The target is cytidine deaminase.

Target sequence: MTPTDSELLELAREAAQHAYAPYSDFPVGAALLFSNGRVVTGCNVENASFGLTICAERTAVTRAIISGEPNRSERPRIVAAAVVGLKAQPCYPCGACRQVLSEFGCERVIVAEHDRAHSVPFAELLPYAFGPDSL

Starting minibinder: GDIVEGPHLYVMDGGQLVPPLVRANPDGSPPTVDLYSLSGRHVATYSIDEMIARMRRAGDHHSAALLKALKKRLADPEKAAALRRHFRAMYFR

Every structure and binding outcome here is computed rather than measured.

The first mutant carries H8P and P19R. Binder His8, in a loop, rests against target Gly51, while Pro19, in the second strand, has no lasting target contact. When modeled, the pair appears to enhance binding, and it becomes the reference on which further mutations are made. Pro8 only grazes target Ala96, and Arg19 finds no partner. However, binder Leu9 now meets target Gly95 and Ala96, and binder Glu5 hydrogen-bonds to target Ser49, though binder Met12 loses contacts. Proline may reshape the loop, but neither mutation is tested alone.

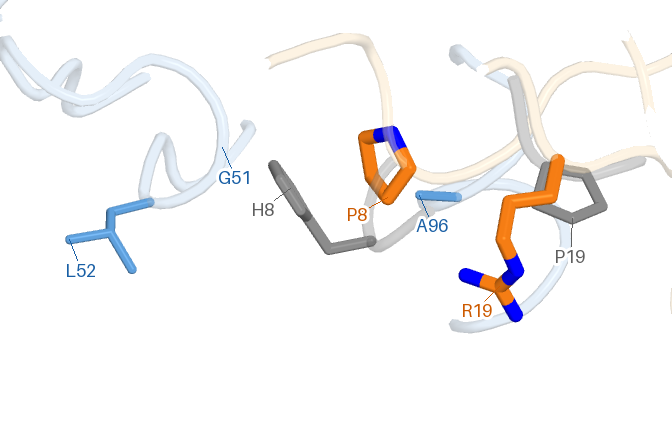
H8P and P19R, with old side chains gray, new ones orange, and target Gly51, Leu52 and Ala96 blue. Dashes in these pictures mark polar contacts in a single prediction; the discussion ignores those that don't recur across predictions.

E5N and G15Y change binder Glu5, hydrogen-bonded to target Ser49 and the Phe50 backbone, and binder Gly15, which brushes target Pro127 and Tyr128. The predicted call is no difference, so the reference stays. Tyr15 lies against both of those neighbors, while Asn5 keeps only the Ser49 bond. Gains and losses may cancel.

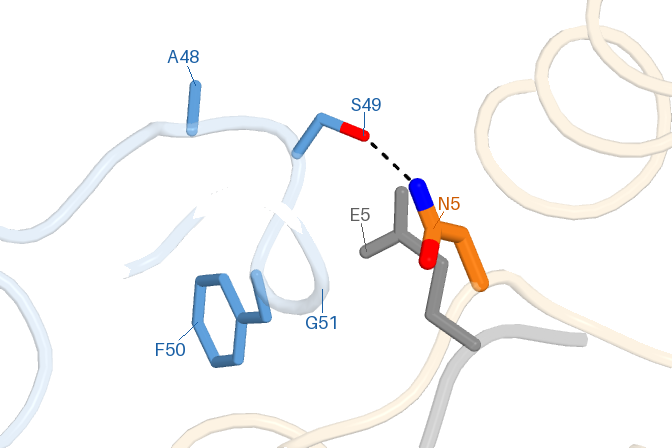
E5N beside target Ala48, Ser49, Phe50 and Gly51.

I3L and S37D alter binder loop residues that have no regular target partner. The model says they strengthen the interface, and both join the reference. Neither new side chain engages the target, and binder Glu5 loses its bond to target Ser49, so the contacts do not explain the gain.

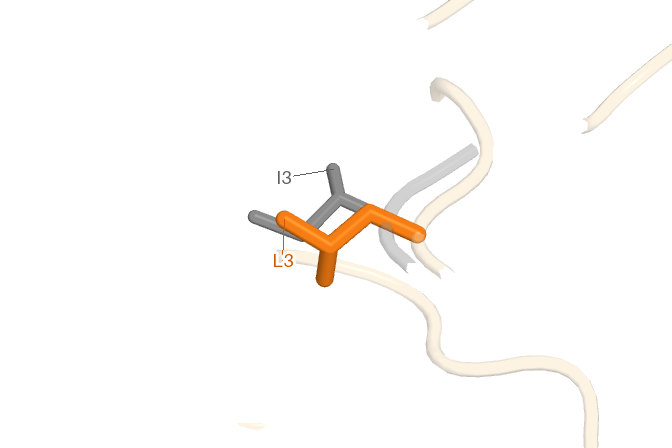
I3L, with no target residue close enough to draw.

E5L and L66K replace binder Glu5, now just skimming target Ser49 and Gly51, and Leu66, which sits in the second helix against target Ser24, Phe50 and Thr53. Carrying both, the binder is greatly impaired in predicted binding relative to the reference. Leu5 meets Gly51, but Lys66 retains only Phe50. Partly burying a charge is probably costly, although E5L may contribute.

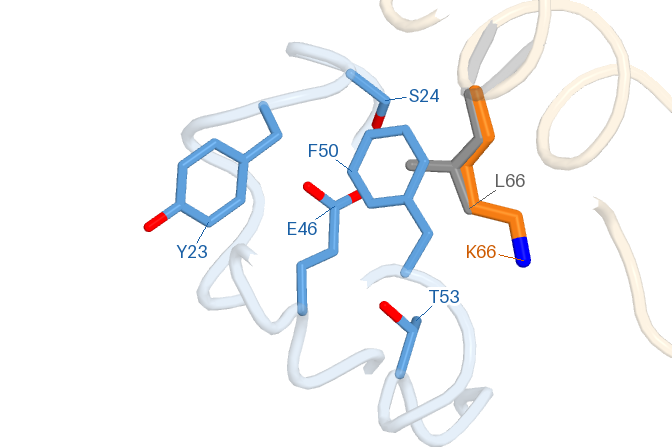
L66K among target Tyr23, Ser24, Glu46, Phe50 and Thr53.

A58S adds a hydroxyl to binder Ala58, a first-helix residue lightly touching target Tyr92 and Arg98. The model reports severely impaired binding. Ser58 brushes only Tyr92, and binder Leu9 and Leu17 lose contacts while Tyr10 and Met12 gain some. Serine favors helices less than alanine does, which may unsettle the fit.

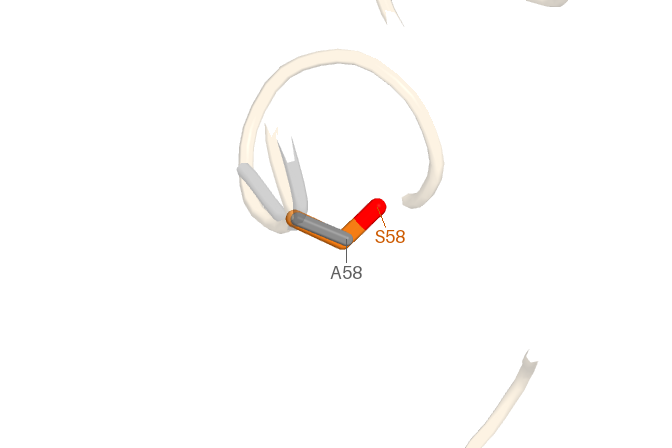
A58S, with no target residue in drawing range.

L9S shortens the binder loop leucine lying against target Gly95 and Ala96. As modeled, it appears to impair binding. Ser9 merely skims target Gly51. Binder Tyr10 gains a backbone hydrogen bond with target Ala96, but this apparently cannot replace leucine's nonpolar cover over the start of that target helix.

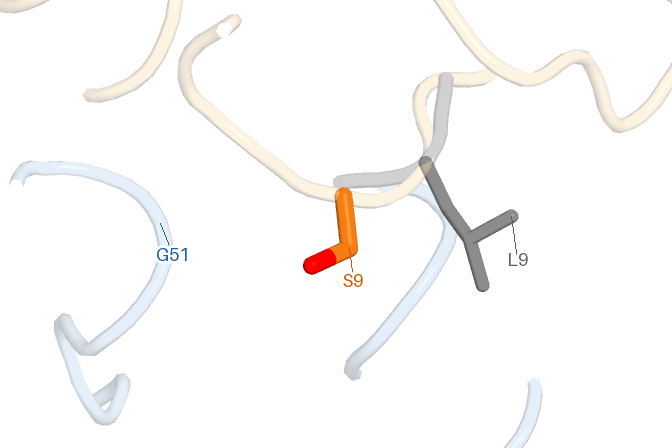
L9S near target Gly51, with the old binder laid onto the new pose.

D2E lengthens binder Asp2, a loop residue without a stable target contact. The computed call is no difference, and the mutation is not kept. Glu2 is equally unengaged, and preserving the charge here probably changes little.

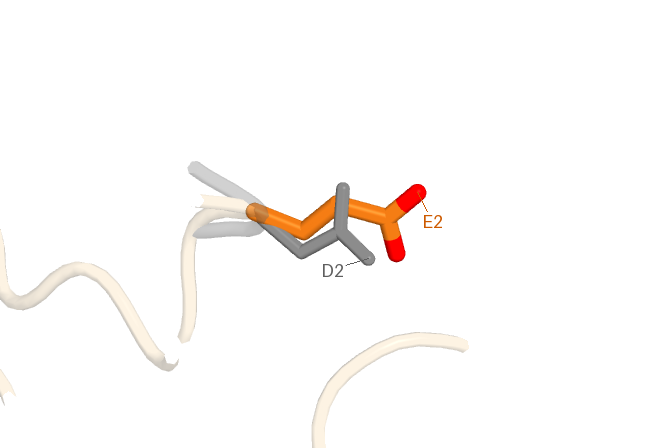
D2E, with no target residue near enough to show.

Q16R changes an unengaged glutamine in the binder's second strand, and comes with A58S, beside target Tyr92 and Arg98. The model says this mutant weakens the interface. Arg16 finds no partner and Ser58 keeps both light contacts, but binder Leu9 again loses its hold on target Gly95 and Ala96. The shared serine is the likelier cause.

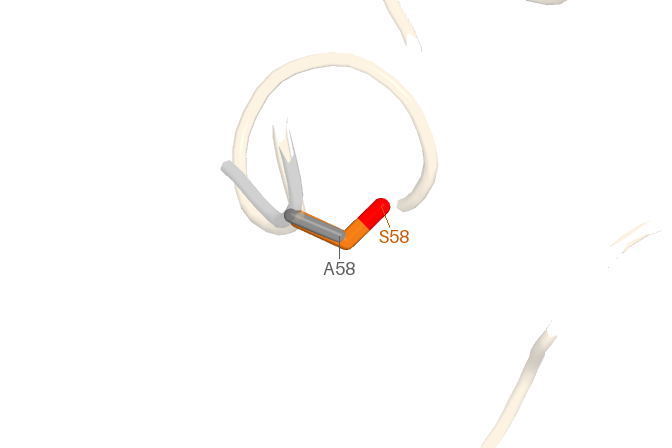
A58S in the double mutant, with no target residue close enough to draw.

L17E and G59F replace binder Leu17, a strand residue against target Gln99 and Leu126, and binder Gly59, whose loop backbone hydrogen-bonds to that of target Tyr92. With both, predicted binding falls far below the reference. Glu17 keeps only Leu126, while Phe59 preserves the bond and adds packing against target Pro90 and Tyr92. A charge beside leucine, or strain from replacing a flexible glycine, could outweigh the added contact.

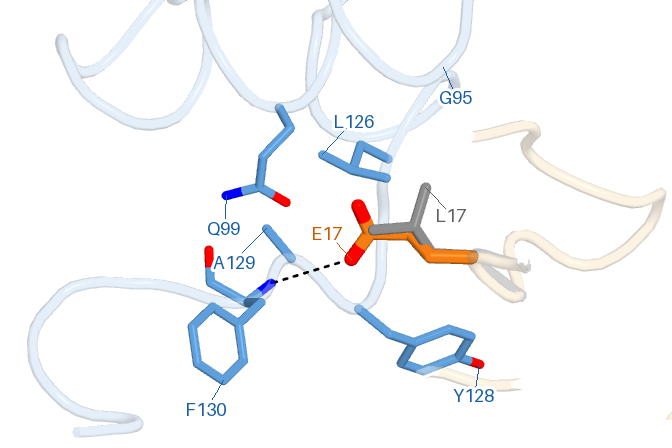
L17E with target Gly95, Gln99, Leu126, Tyr128, Ala129 and Phe130.

E5I alone replaces the binder glutamate at the edge of target Ser49 and Gly51. The model's output is impaired binding. Ile5 actually sits more firmly against Gly51, suggesting that a polar or charged group suits this site's hydroxyl and backbone groups better than extra nonpolar contact does.

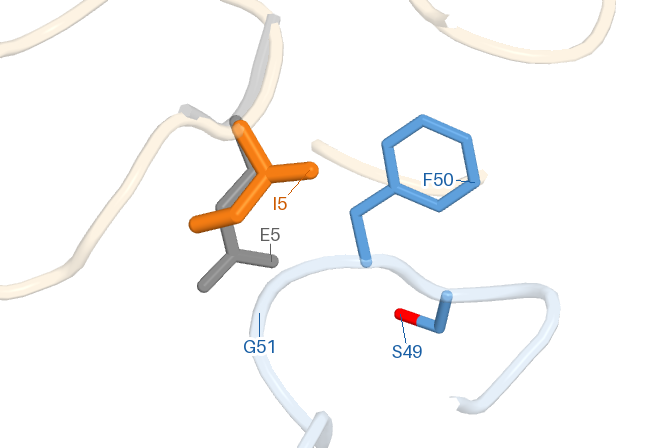
E5I beside target Ser49, Phe50 and Gly51.

L66V and L70S shrink two binder helix leucines that share target Phe50, with Leu66 also reaching target Ser24 and Thr53. The modeled pair appears to impair binding greatly. Both replacements still meet Phe50, but Val66 loses the other partners, and binder Leu38 loses its packing against target Phe130. Leucine's reach and helix preference probably matter, though the two mutations' effects cannot be separated.

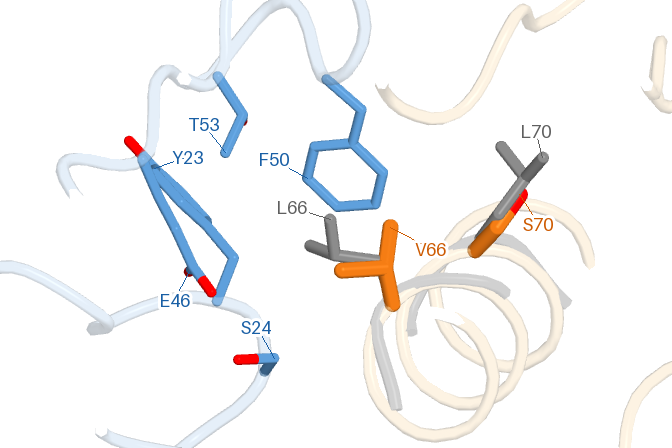
L66V and L70S with target Tyr23, Ser24, Glu46, Phe50 and Thr53.

E5N returns with M90S. Binder Glu5 skims target Ser49 and Gly51, and Met90, in the third helix, skims target Ser49 and Leu52. The predicted call is worse. Asn5 makes only glancing contacts, Ser90 has no lasting ones, and binder Leu9 loses its packing. Since E5N was tolerated in another combination, losing methionine may be responsible.

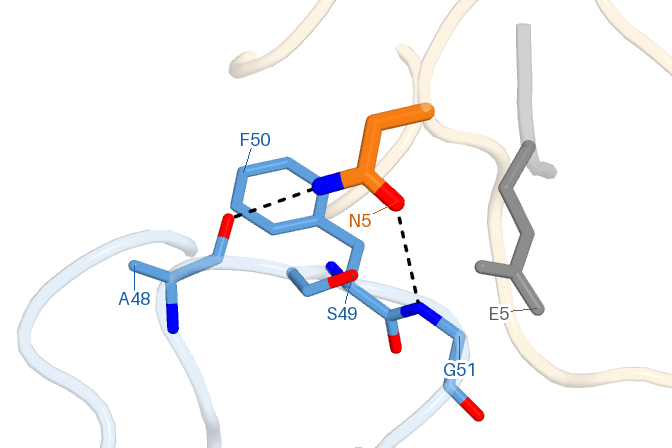
E5N near target Ala48, Ser49, Phe50 and Gly51.

L3I restores the binder's original isoleucine, and P7A replaces a nearby loop proline. Neither old residue holds a target contact. According to the model, the pair weakens the interface. Ile3 stays unengaged, Ala7 grazes target Gly51, and binder Val11 gains target Gly95. These contacts do not explain the loss, which might reflect altered loop shape.

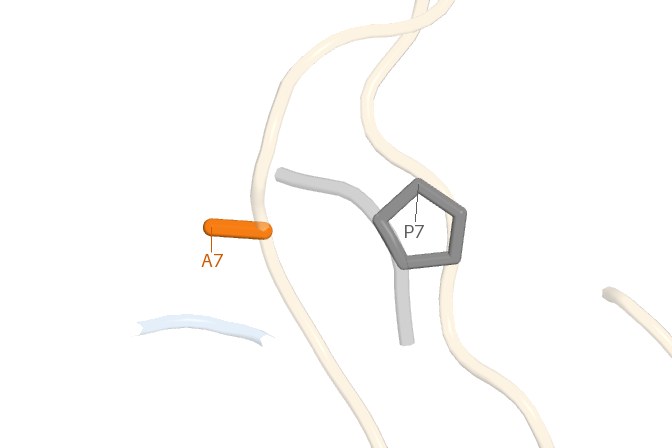
P7A, with the old binder laid onto the new pose and no target residue in range.

E5I and M90Q revisit the two binder residues that lightly flank target Ser49. Carrying them, the binder is predicted to bind less well than the reference. Ile5 brushes target Gly51, Gln90 brushes Ser49, and binder Arg73 loses its hydrogen bond to the target Ala48 backbone. E5I is unfavorable alone, so the part played by M90Q is uncertain.

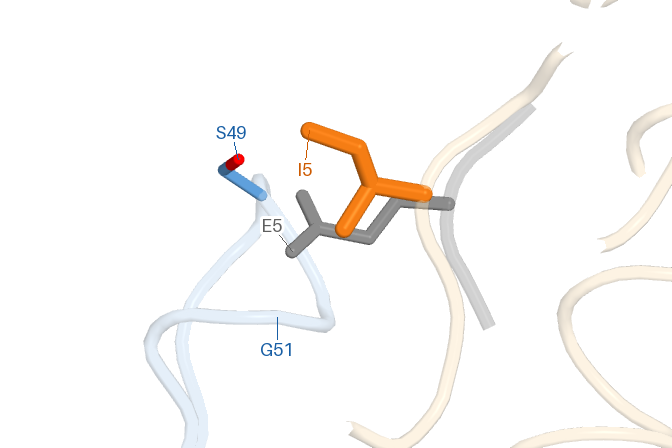
E5I with target Ser49 and Gly51.

G14D replaces a binder loop glycine in faint contact with target Pro127 and Tyr128. The model returns improved binding, and this mutant becomes the reference. Asp14 only grazes Tyr128, so the contacts offer no clear reason. Aspartate often suits tight turns and may steady this one between the strands.

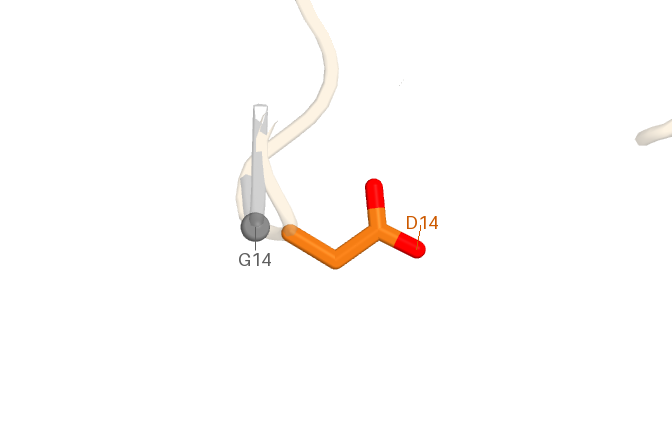
G14D, with no target residue near enough to draw.

H62Q changes binder His62 in the second helix, which nestles against target Phe26, Val28 and Asn44 and hydrogen-bonds to Asn44 and Glu46. In the model, it appears to impair binding. Gln62 keeps only packing against Asn44, and binder Leu9 loses backbone bonds to target Gly95 and Ala96. Glutamine apparently cannot match a ring that supplies both a flat surface and well-placed nitrogens.

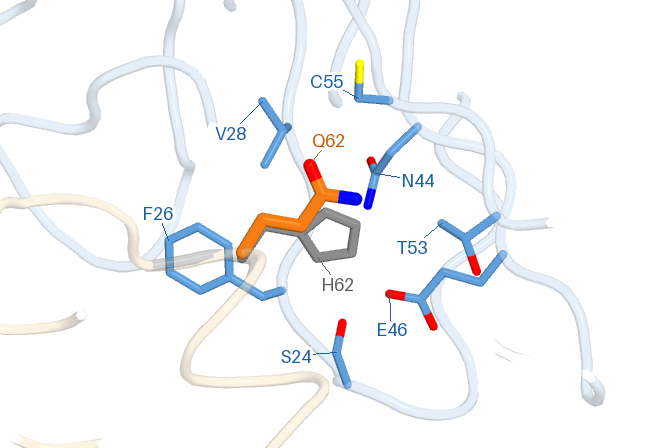
H62Q among target residues including Phe26, Val28, Asn44 and Glu46.

R73K replaces binder Arg73, which extends from the same helix to lie against target Phe50 and hydrogen-bond to the Ala48 backbone. The computed call is worse. Lys73 loses both interactions and just brushes target Tyr23. Because the charge is preserved, arginine's reach and flat guanidinium group are probably what count.

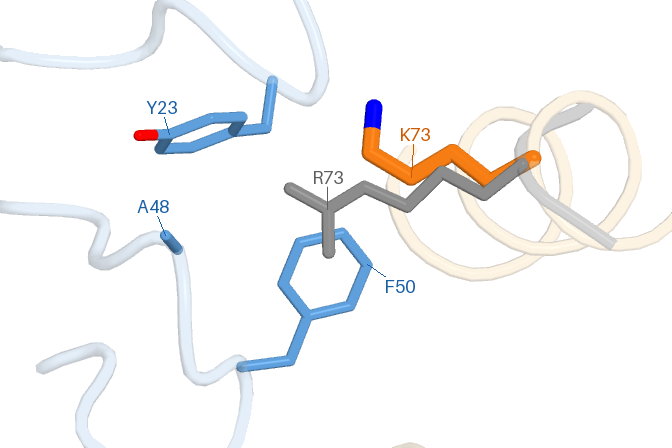
R73K with target Tyr23, Ala48 and Phe50.

H61I and R73I replace binder His61 and that same arginine. His61, also in the second helix, contacts target Phe26, Ala88 and Cys91 and hydrogen-bonds to the Pro90 backbone. The model reports greatly impaired binding. Ile61 retains only Phe26 and Ala88, and Ile73 scarcely reaches target Phe50. Isoleucine's side chain can supply neither hydrogen bond, a likely cause, though each mutation's share is unknown.

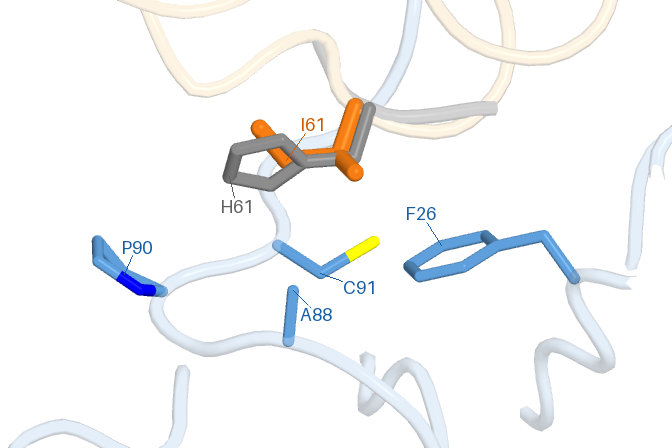
H61I with target Phe26, Ala88, Pro90 and Cys91.

The best design overall carries I3L, H8P, G14D, P19R and S37D. It is predicted to bind far better than the starting minibinder, with a confidently modeled interface.

Final sequence: GDLVEGPPLYVMDDGQLVRPLVRANPDGSPPTVDLYDLSGRHVATYSIDEMIARMRRAGDHHSAALLKALKKRLADPEKAAALRRHFRAMYFR

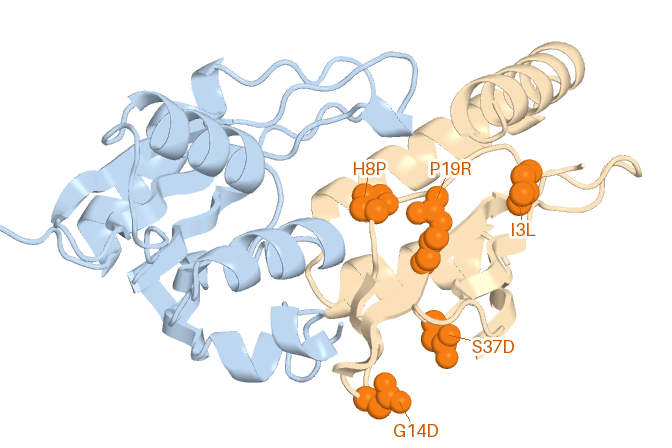
The final complex, with the target pale blue, the binder pale orange, and side chains that differ from the start as orange spheres.

The predictions favor a binder that preserves its second helix as the core of the interface. Binder His61 and His62 combine ring packing around target Phe26 with specific hydrogen bonds. Binder Ala65, Leu66, Ala69 and Leu70 provide a nonpolar face across target Ser24, Phe26 and Phe50, and binder Arg73 reaches the target Ala48 backbone. Around this core, binder Gly59 bonds to target Tyr92, and binder His86 to target Ser49.

They also favor leucine at binder position 9, against target Gly95 and Ala96, along with glutamate at 5, aspartate at 14 and alanine at 58. Support for binder Leu3, Pro8, Leu17, Arg19, Asp37 and Met90 comes only from paired mutations, as does that for Gly59, His61, Leu66 and Leu70. The changes to avoid, as modeled, are shortening or charging the interface leucines, replacing the hydrogen-bonding side chains of the second helix even conservatively, and adding nonpolar bulk merely to gain contact.